# An antibody Fv against ribosome-binding factor A

The surface that this Fv covers on ribosome-binding factor A runs from a helix near the N-terminus, through a loop bearing a lysine and a phenylalanine, onto the adjoining β-strands and part of the C-terminal helix. It mixes nonpolar patches with charged side chains and accessible backbone.

Target sequence: MSNIKTERISDALIEQISYIIANEVKNGNIKFVTITDVKVSSDLSYAKVYFTVLDESKINETTKALKEASGFIRHELRDRVDIRQIPELTFVYDESIKHAQKIEDIIDKLHEEGK

Starting Fv: VH: QVQLVQSGAEVKKPGASVKVSCKAFGYTFTIFYIHWVRQAPGQGLEWVGWIMPRIGHTNYAQKFQGRVTMTRDTSISTAYMELSRLRSDDTAVYYCARSMSPNLGLDIWGQGTMVTVSS VL: DIQMTQSPSSVSASVGDRVTIACRASESVDDDLNWYQQRPGKAPQLLIYAASKLHSGVPSRFSGSGSGTDFTLTINSLQPEDFATYYCQQSSYSGSTFGGGTKLEIK

Folding the sequences together gives this model.
Amino acid sequence: MSNIKTERISDALIEQISYIIANEVKNGNIKFVTITDVKVSSDLSYAKVYFTVLDESKINETTKALKEASGFIRHELRDRVDIRQIPELTFVYDESIKHAQKIEDIIDKLHEEGK
Amino acid sequence: QVQLVQSGAEVKKPGASVKVSCKAFGYTFTIFYIHWVRQAPGQGLEWVGWIMPRIGHTNYAQKFQGRVTMTRDTSISTAYMELSRLRSDDTAVYYCARSMSPNLGLDIWGQGTMVTVSS
Amino acid sequence: DIQMTQSPSSVSASVGDRVTIACRASESVDDDLNWYQQRPGKAPQLLIYAASKLHSGVPSRFSGSGSGTDFTLTINSLQPEDFATYYCQQSSYSGSTFGGGTKLEIK
């Protein structure tokens, strides 16, 4: 799975999905996402697209909007990446960002309270 | 808490190069684009370019194409801008700043690095 | 490159006034337009993104409007801390351009 070709495909998908969201999708709330990683299955049939958002209160709304746009994004990818089959896309919120923020909030509260 | 901290002021002669660093604190470095913006004394803001730290992809303003190189080291959450073949009109404060997408605003800025180019 | 023209270059106003600053793009930038405030000796600070969306922590007396080529920043009921220089910026994957700035001075 993690050979040079698979890594190149993942990097190309990160780049091109980021471009499509920024420039081709006409949903203003989707424009506010960052693609953090793409994990592609070995047969290229499936890809998990990890993302985060500017406003964390919008995670559920953004996930729904990305799911609704996935067909359009997949269609746009056909002209932008050089692979035989464009994988089905599942957009997943990157939980690692949310988890790290909780730890930082606890540390900040401890410092404010004199520890 | 979230901040970008830049390297110190530089004085250079025409024809030299300068490399400015920008270290990120308090957030996951790889999920934000890093932009470089400069401001000559008494002048407005000028966009130099951006880098996408996750994969190192860059985009430079045409004015700087061929003279600027933006890099990063994700292991230390640091972005770099190198400007070569310096001339006196490159004298400016150089800021780094982040955005979640190139189409979004720059929500956190570094303190700026003064680069002076003089004979 | 897209040119961004800001007007006026400076404006004098009193606390409590309403101030409007204009920004024009040489071609359509849709709603990819941001506004910044810069106080002397400080880095710029984001006020407005996506033409009209208020950045977190920015007072509601700031508002942005427009799309395409013509954009406006409005400050309602000017406060002493609002005397600064303001910049618009078009932002895109392809690149970015700032306006020339508008200096807001106390009357």

All structures and effects described here are computed predictions, with no binding measurements behind them. Antibody residues carry HC or LC for the heavy or light chain, and residues without a prefix belong to the target. Numbering is sequential along each chain rather than by an antibody scheme.

In the starting model, CDR-H2 lies against the first helix around Ile14 and Glu15, and CDR-L3 meets it farther along at Tyr19. CDR-H1 touches Thr36 and Ile97, while CDR-H3 reaches Thr34 and Leu54. CDR-H3 and the light chain gather around Phe32, and LC Asp31 and LC Asp32 form salt bridges with Lys31. Each variant is compared with the parent, meaning the best design up to that point.

## The light chain at the loops and first helix

LC Y49R, in the framework just before CDR-L2, is predicted to diminish binding. In the parent, LC Tyr49 rests against Phe32 and Leu54, whereas the arginine variant cannot be placed on the target with confidence. A positive charge is plausibly a poor match for these nonpolar side chains, and the tyrosine stays.

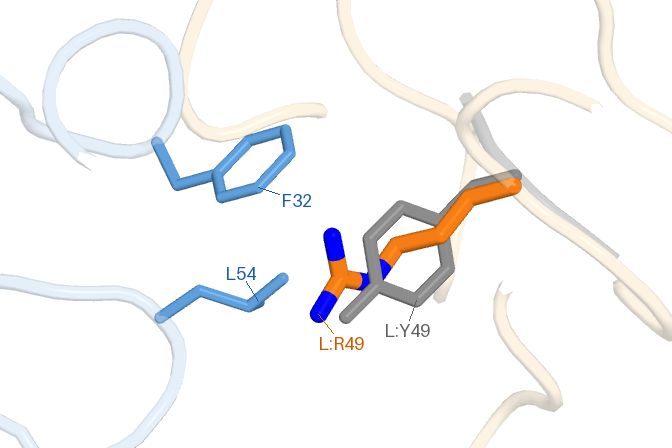
LC Y49R is laid onto the parent's pose beside Phe32 and Leu54, with the old side chain in gray, the new one in orange and target residues in blue. Each close-up shows one of several predicted models, with close polar atoms joined by dashes; only those that persist from model to model count as bonds in the text.

LC Y93W, in CDR-L3, ranks higher and becomes the parent. The tyrosine contacts Tyr19, and the tryptophan keeps that contact while extending to Ser18. Its larger ring system probably helps by covering more of the helix. Elsewhere, HC Asn103 gains a hydrogen bond to Asn23.

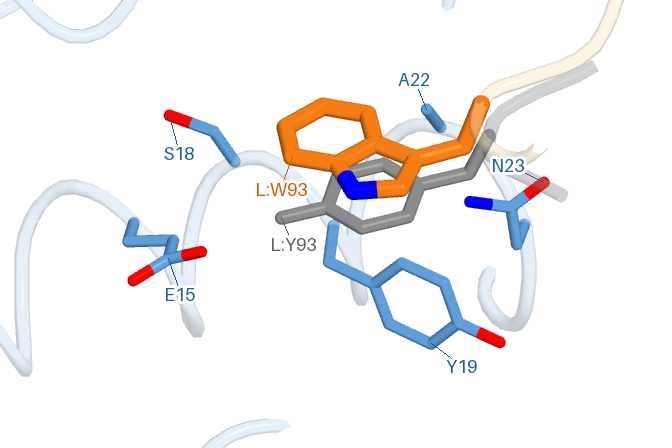
LC Y93W is shown with Glu15, Ser18, Tyr19, Ala22 and Asn23.

## The heavy chain along the first helix

With HC M52N in CDR-H2, predicted binding is sharply reduced, and the change is dropped. HC Met52 only grazes Ile14, Glu15 and Ser18 in the parent, yet asparagine leaves the complex without a reliable pose. Such light contacts do not explain so large an effect. The methionine may fill space or support the loop in a way that a shorter, polar side chain cannot.

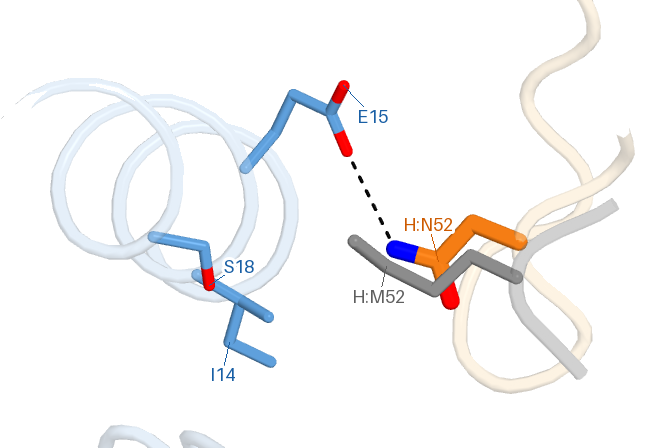
HC M52N is shown beside Ile14, Glu15 and Ser18.

HC N103L, in CDR-H3, leaves predicted binding essentially unchanged. HC Asn103 hydrogen-bonds to Asn23 and to the backbone of Ala22, near the end of the helix. Leucine gives up that bonding and instead lies against Ala22 and Lys31. Packing by a side chain of similar size seems to serve about as well, but with no gain the parent keeps its asparagine.

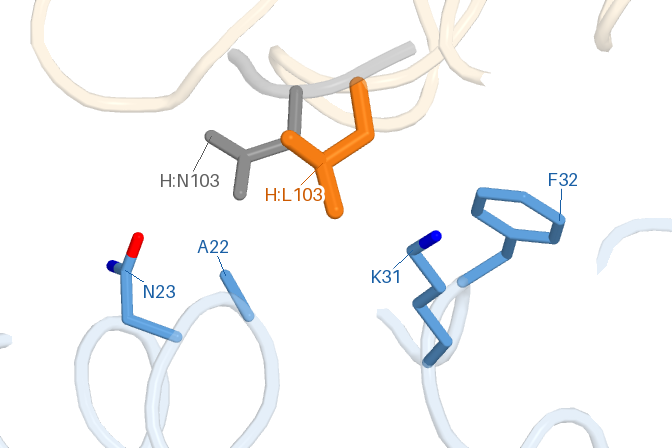
HC N103L is shown among Ala22, Asn23, Lys31 and Phe32.

## Around Phe32 and the end of the helix

LC Y49G ranks about level with the parent and is not carried forward. The framework tyrosine touches Phe32 in this parent, while glycine makes no persistent contact with the target. The ring therefore appears dispensable. This suggests that the earlier penalty for arginine comes from what it introduces, perhaps its charge, more than from the loss of tyrosine.

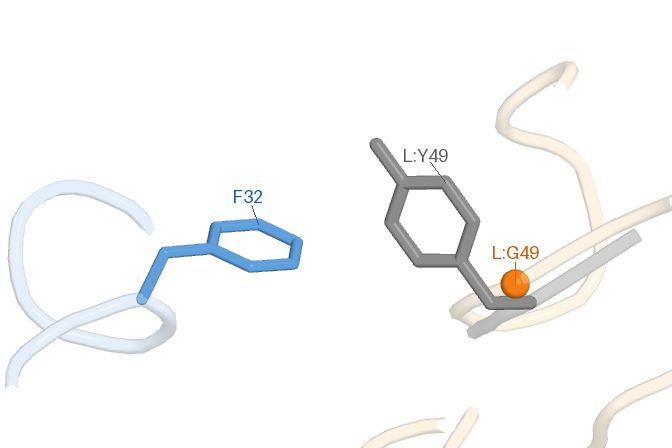
LC Y49G is shown next to Phe32.

The neighboring change in CDR-L2, LC A50R, is strongly disfavored by the calculation. LC Ala50 sits near the Phe32 loop without a consistent contact in the current parent, and the variant yields no dependable model of the complex. There may be too little room for arginine, which would also bring positive charge near Lys31. The alanine is retained.

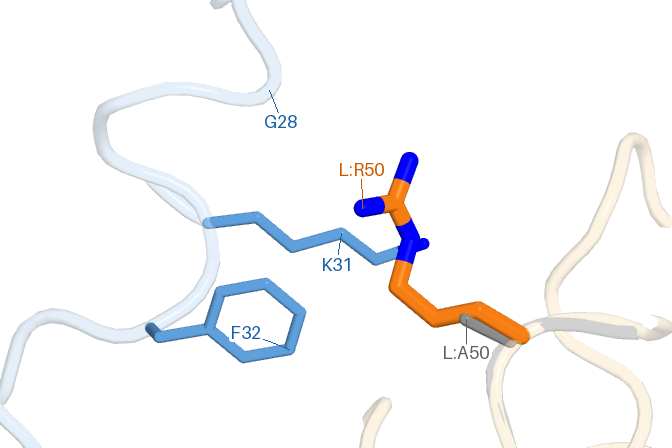
LC A50R is laid onto the parent's pose near Gly28, Lys31 and Phe32.

HC N103Y is expected to hurt binding considerably. The parent's asparagine bonds to Ala22 and Asn23, but with tyrosine the Fv's position is too uncertain to assign new contacts. Since leucine is tolerated without those hydrogen bonds, the likelier problem is fitting a bulky aromatic ring at the end of the helix. The parent stands.

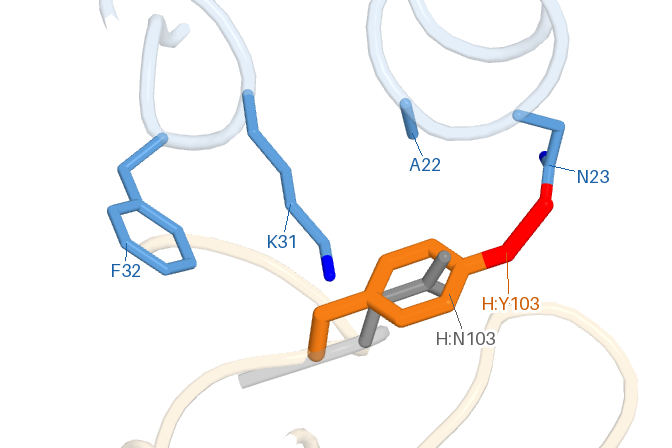
HC N103Y is shown with Ala22, Asn23, Lys31 and Phe32.

One residue along CDR-H3, HC L104Y makes little difference to predicted binding. Tyrosine leans on Phe32 as the leucine does, although the hydrogen bond from HC Asn103 to Asn23 and the contact of LC Lys53 with Phe32 disappear. Phe32 apparently accepts either an aliphatic or an aromatic partner here, and the leucine stays.

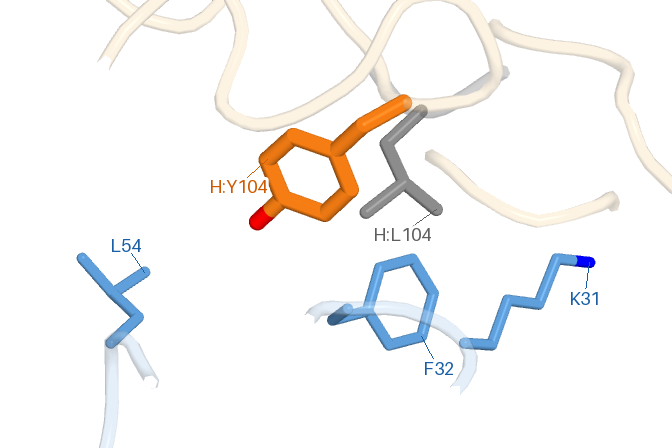
HC L104Y is shown beside Lys31, Phe32 and Leu54.

## CDR-H3 and CDR-L3 between helix and sheet

The variant HC N103K/LC W93M ranks lower, and neither change is kept. HC Lys103 preserves the hydrogen bond to the Ala22 backbone and packs against that residue, but no longer bonds to Asn23. LC Met93 contacts Ala22 and Asn23 in place of the tryptophan's Ser18 and Tyr19. Meanwhile HC Leu104 picks up Leu54, and LC Tyr49 loses Phe32. Removing aromatic cover from the helix is a reasonable explanation, though the lysine could also contribute.

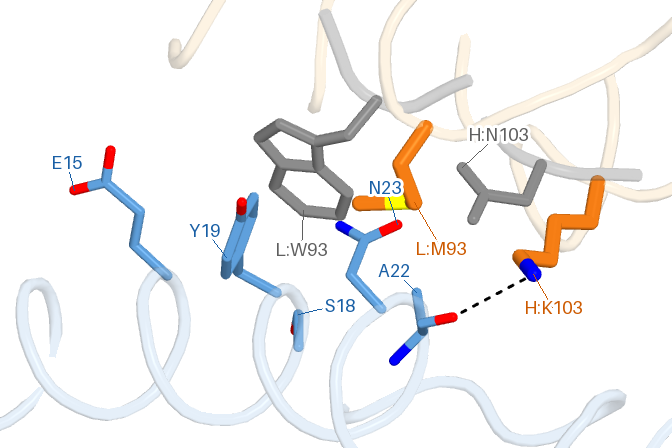
HC N103K/LC W93M is shown with Glu15, Ser18, Tyr19, Ala22 and Asn23.

HC M100T/LC W93S is predicted to diminish binding greatly and is set aside. In the parent, HC Met100 of CDR-H3 uses its backbone to hydrogen-bond to Thr34, and its side chain reaches Thr52, Val53 and Leu54. LC Trp93 covers Ser18 and Tyr19. The variant has no trustworthy pose. Short, polar side chains presumably give up packing on both sheet and helix, but the cost cannot be divided between the changes.

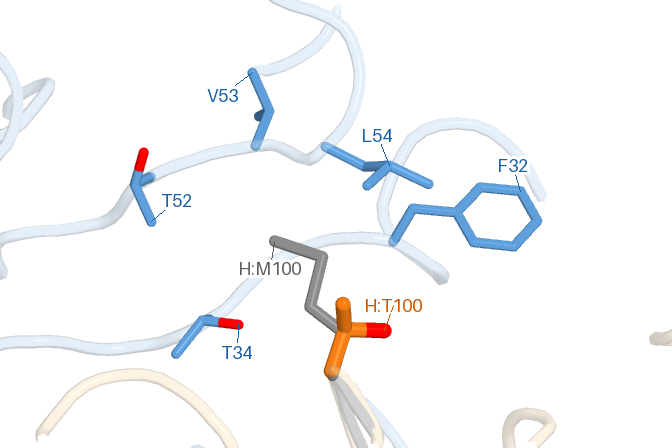
HC M100T is laid onto the parent's pose among Phe32, Thr34, Thr52, Val53 and Leu54.

HC N103G ranks far below the parent, so asparagine again remains. Glycine has no side chain to bond with Ala22 or Asn23, and the prediction settles on no convincing complex. It also offers none of leucine's packing and may make CDR-H3 too flexible. Taken with the tyrosine result, this suggests that the position suits a side chain of moderate size.

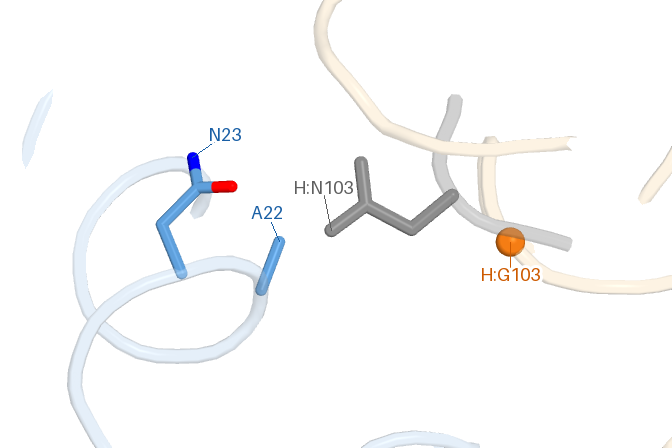
HC N103G is shown next to Ala22 and Asn23.

For HC M100Q, predicted binding is about the same, and the change is not adopted. Methionine combines its backbone bond to Thr34 with packing from Thr52 to Leu54. Glutamine hydrogen-bonds to Thr34 and the Phe32 backbone, and lies against Thr34 and Leu54, while HC Asn103 loses its bonds to Ala22 and Asn23. The gains and losses may cancel, with glutamine long enough to reach much the same patch.

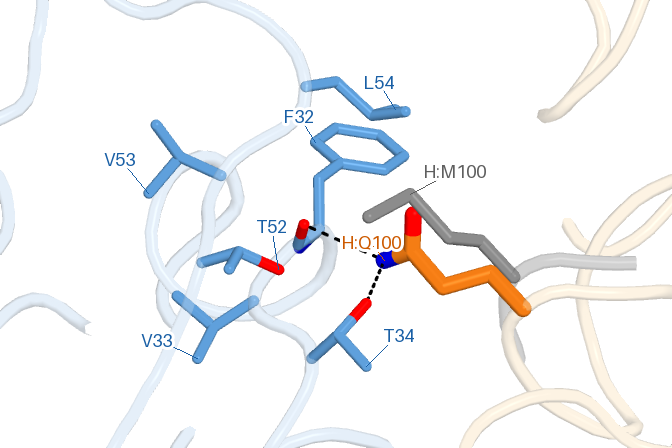
HC M100Q is shown with Phe32, Val33, Thr34, Thr52, Val53 and Leu54.

## The sheet and its charged surroundings

HC R54K/M100L is predicted to boost binding, and both changes pass into the new parent. In CDR-H2, the arginine's hydrogen bond to the Thr36 backbone gives way to packing of HC Lys54 against Ile14 and Asp37. HC Leu100 keeps the backbone bond to Thr34 and the contacts with Val53 and Leu54, while packing against Thr34 in place of Thr52.

Nearby, HC Ser101 gains a hydrogen bond to the Lys31 backbone. HC Asn103 lets go of Ala22 and Asn23, and LC Tyr49 leaves Phe32, further signs that those contacts are optional. Leucine may fit the sheet more snugly, or lysine may suit a site that is partly nonpolar and partly acidic. Neither change is tested alone, so the credit belongs to the pair.

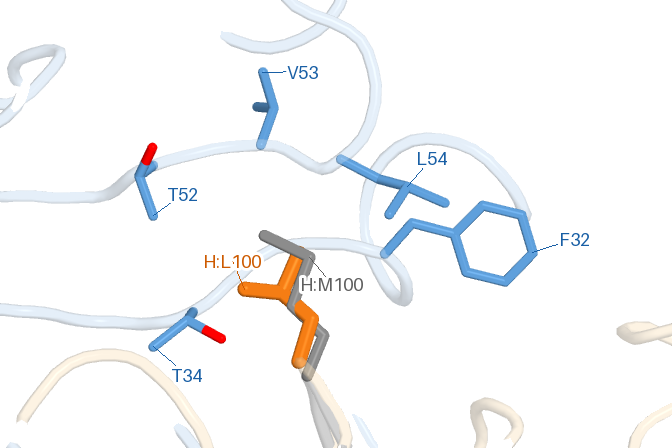
HC M100L is shown among Phe32, Thr34, Thr52, Val53 and Leu54.

The calculation heavily disfavors HC L100G/LC D32T, leaving the parent as it is. HC Gly100 merely brushes Thr34, losing leucine's packing and backbone hydrogen bond. In CDR-L1, LC Thr32 touches Phe32 but cannot replace the aspartate's salt bridge to Lys31. Other contacts also go: HC Lys54 with Asp37, HC Ile55 with Glu15, and HC Ser101 with Lys31. The interface seems to loosen as far away as CDR-H2, and either change or both could be responsible.

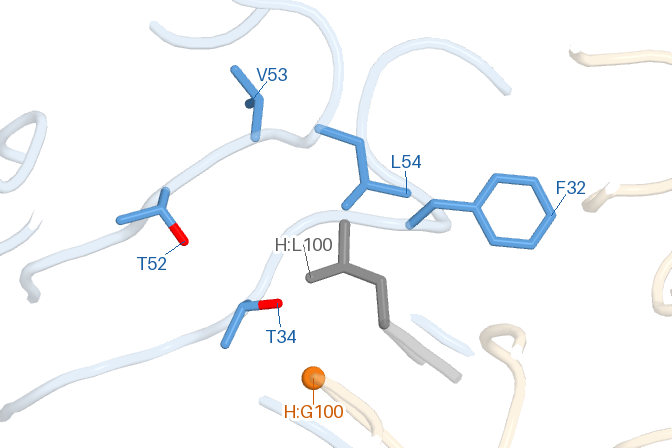
HC L100G is shown with Phe32, Thr34, Thr52, Val53 and Leu54.

With HC H57L in CDR-H2, predicted binding is greatly improved, and the change is kept. Histidine both hydrogen-bonds to Glu15 and rests against it. Leucine retains only the packing, and the bond from HC Ser101 to the Lys31 backbone is lost as well. The contacts alone do not account for the gain. Leucine may sit better against the methylene groups of Glu15, while a hydrogen bond that competes with water is often worth little.

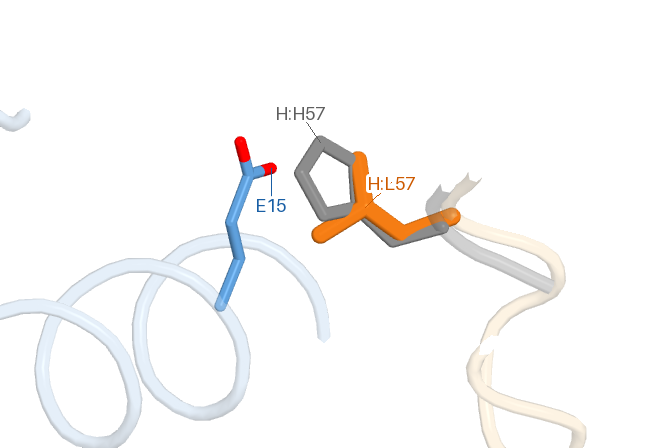
HC H57L is shown beside Glu15.

## The interface as a whole

The best design overall combines LC Y93W with HC R54K/H57L/M100L. It ranks far higher than the starting Fv, and its interface is predicted with confidence.

Final Fv: VH: QVQLVQSGAEVKKPGASVKVSCKAFGYTFTIFYIHWVRQAPGQGLEWVGWIMPKIGLTNYAQKFQGRVTMTRDTSISTAYMELSRLRSDDTAVYYCARSLSPNLGLDIWGQGTMVTVSS VL: DIQMTQSPSSVSASVGDRVTIACRASESVDDDLNWYQQRPGKAPQLLIYAASKLHSGVPSRFSGSGSGTDFTLTINSLQPEDFATYYCQQSSWSGSTFGGGTKLEIK

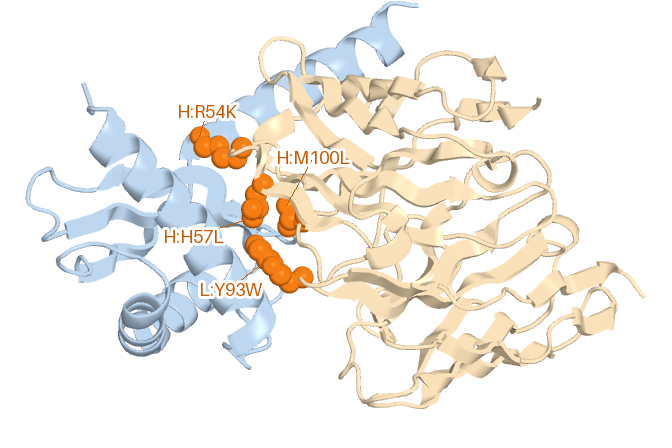
The final complex is shown with the target in pale blue, the Fv in pale orange and the side chains that differ from the start as orange spheres.

Along the first helix, the predictions favor nonpolar cover, even beside acidic residues. LC Trp93 spreads a large aromatic ring over Ser18, Tyr19 and Ala22, HC Leu57 meets Glu15, and HC Ile55 lies across Asp11, Ile14 and Glu15. At the sheet, they favor a side chain at HC position 100 that reaches Leu54 while the residue hydrogen-bonds to Thr34, with leucine ranking best when paired with HC Lys54.

The final model also keeps LC Asp31 and LC Asp32 against Lys31, and HC Leu104, LC Ala50 and LC Lys53 around Phe32. HC Thr28 and HC Ile31 contact Ile97, and the HC Gln1 backbone bonds to Asp108, though no variant tests these contacts with the C-terminal helix. There is some freedom, since glycine is tolerated at LC position 49, leucine at HC position 103 and tyrosine at HC position 104.

The predictions argue against arginine at LC positions 49 and 50, asparagine in place of HC Met52, and either glycine or a bulky ring at HC position 103. On the evidence of paired changes only, they also discourage very short side chains at HC position 100, a nonaromatic residue at LC position 93, and loss of the acid at LC position 32. Overall, they favor well-sized nonpolar side chains on the helix and sheet, even at the cost of some hydrogen bonds, with acidic partners kept beside Lys31.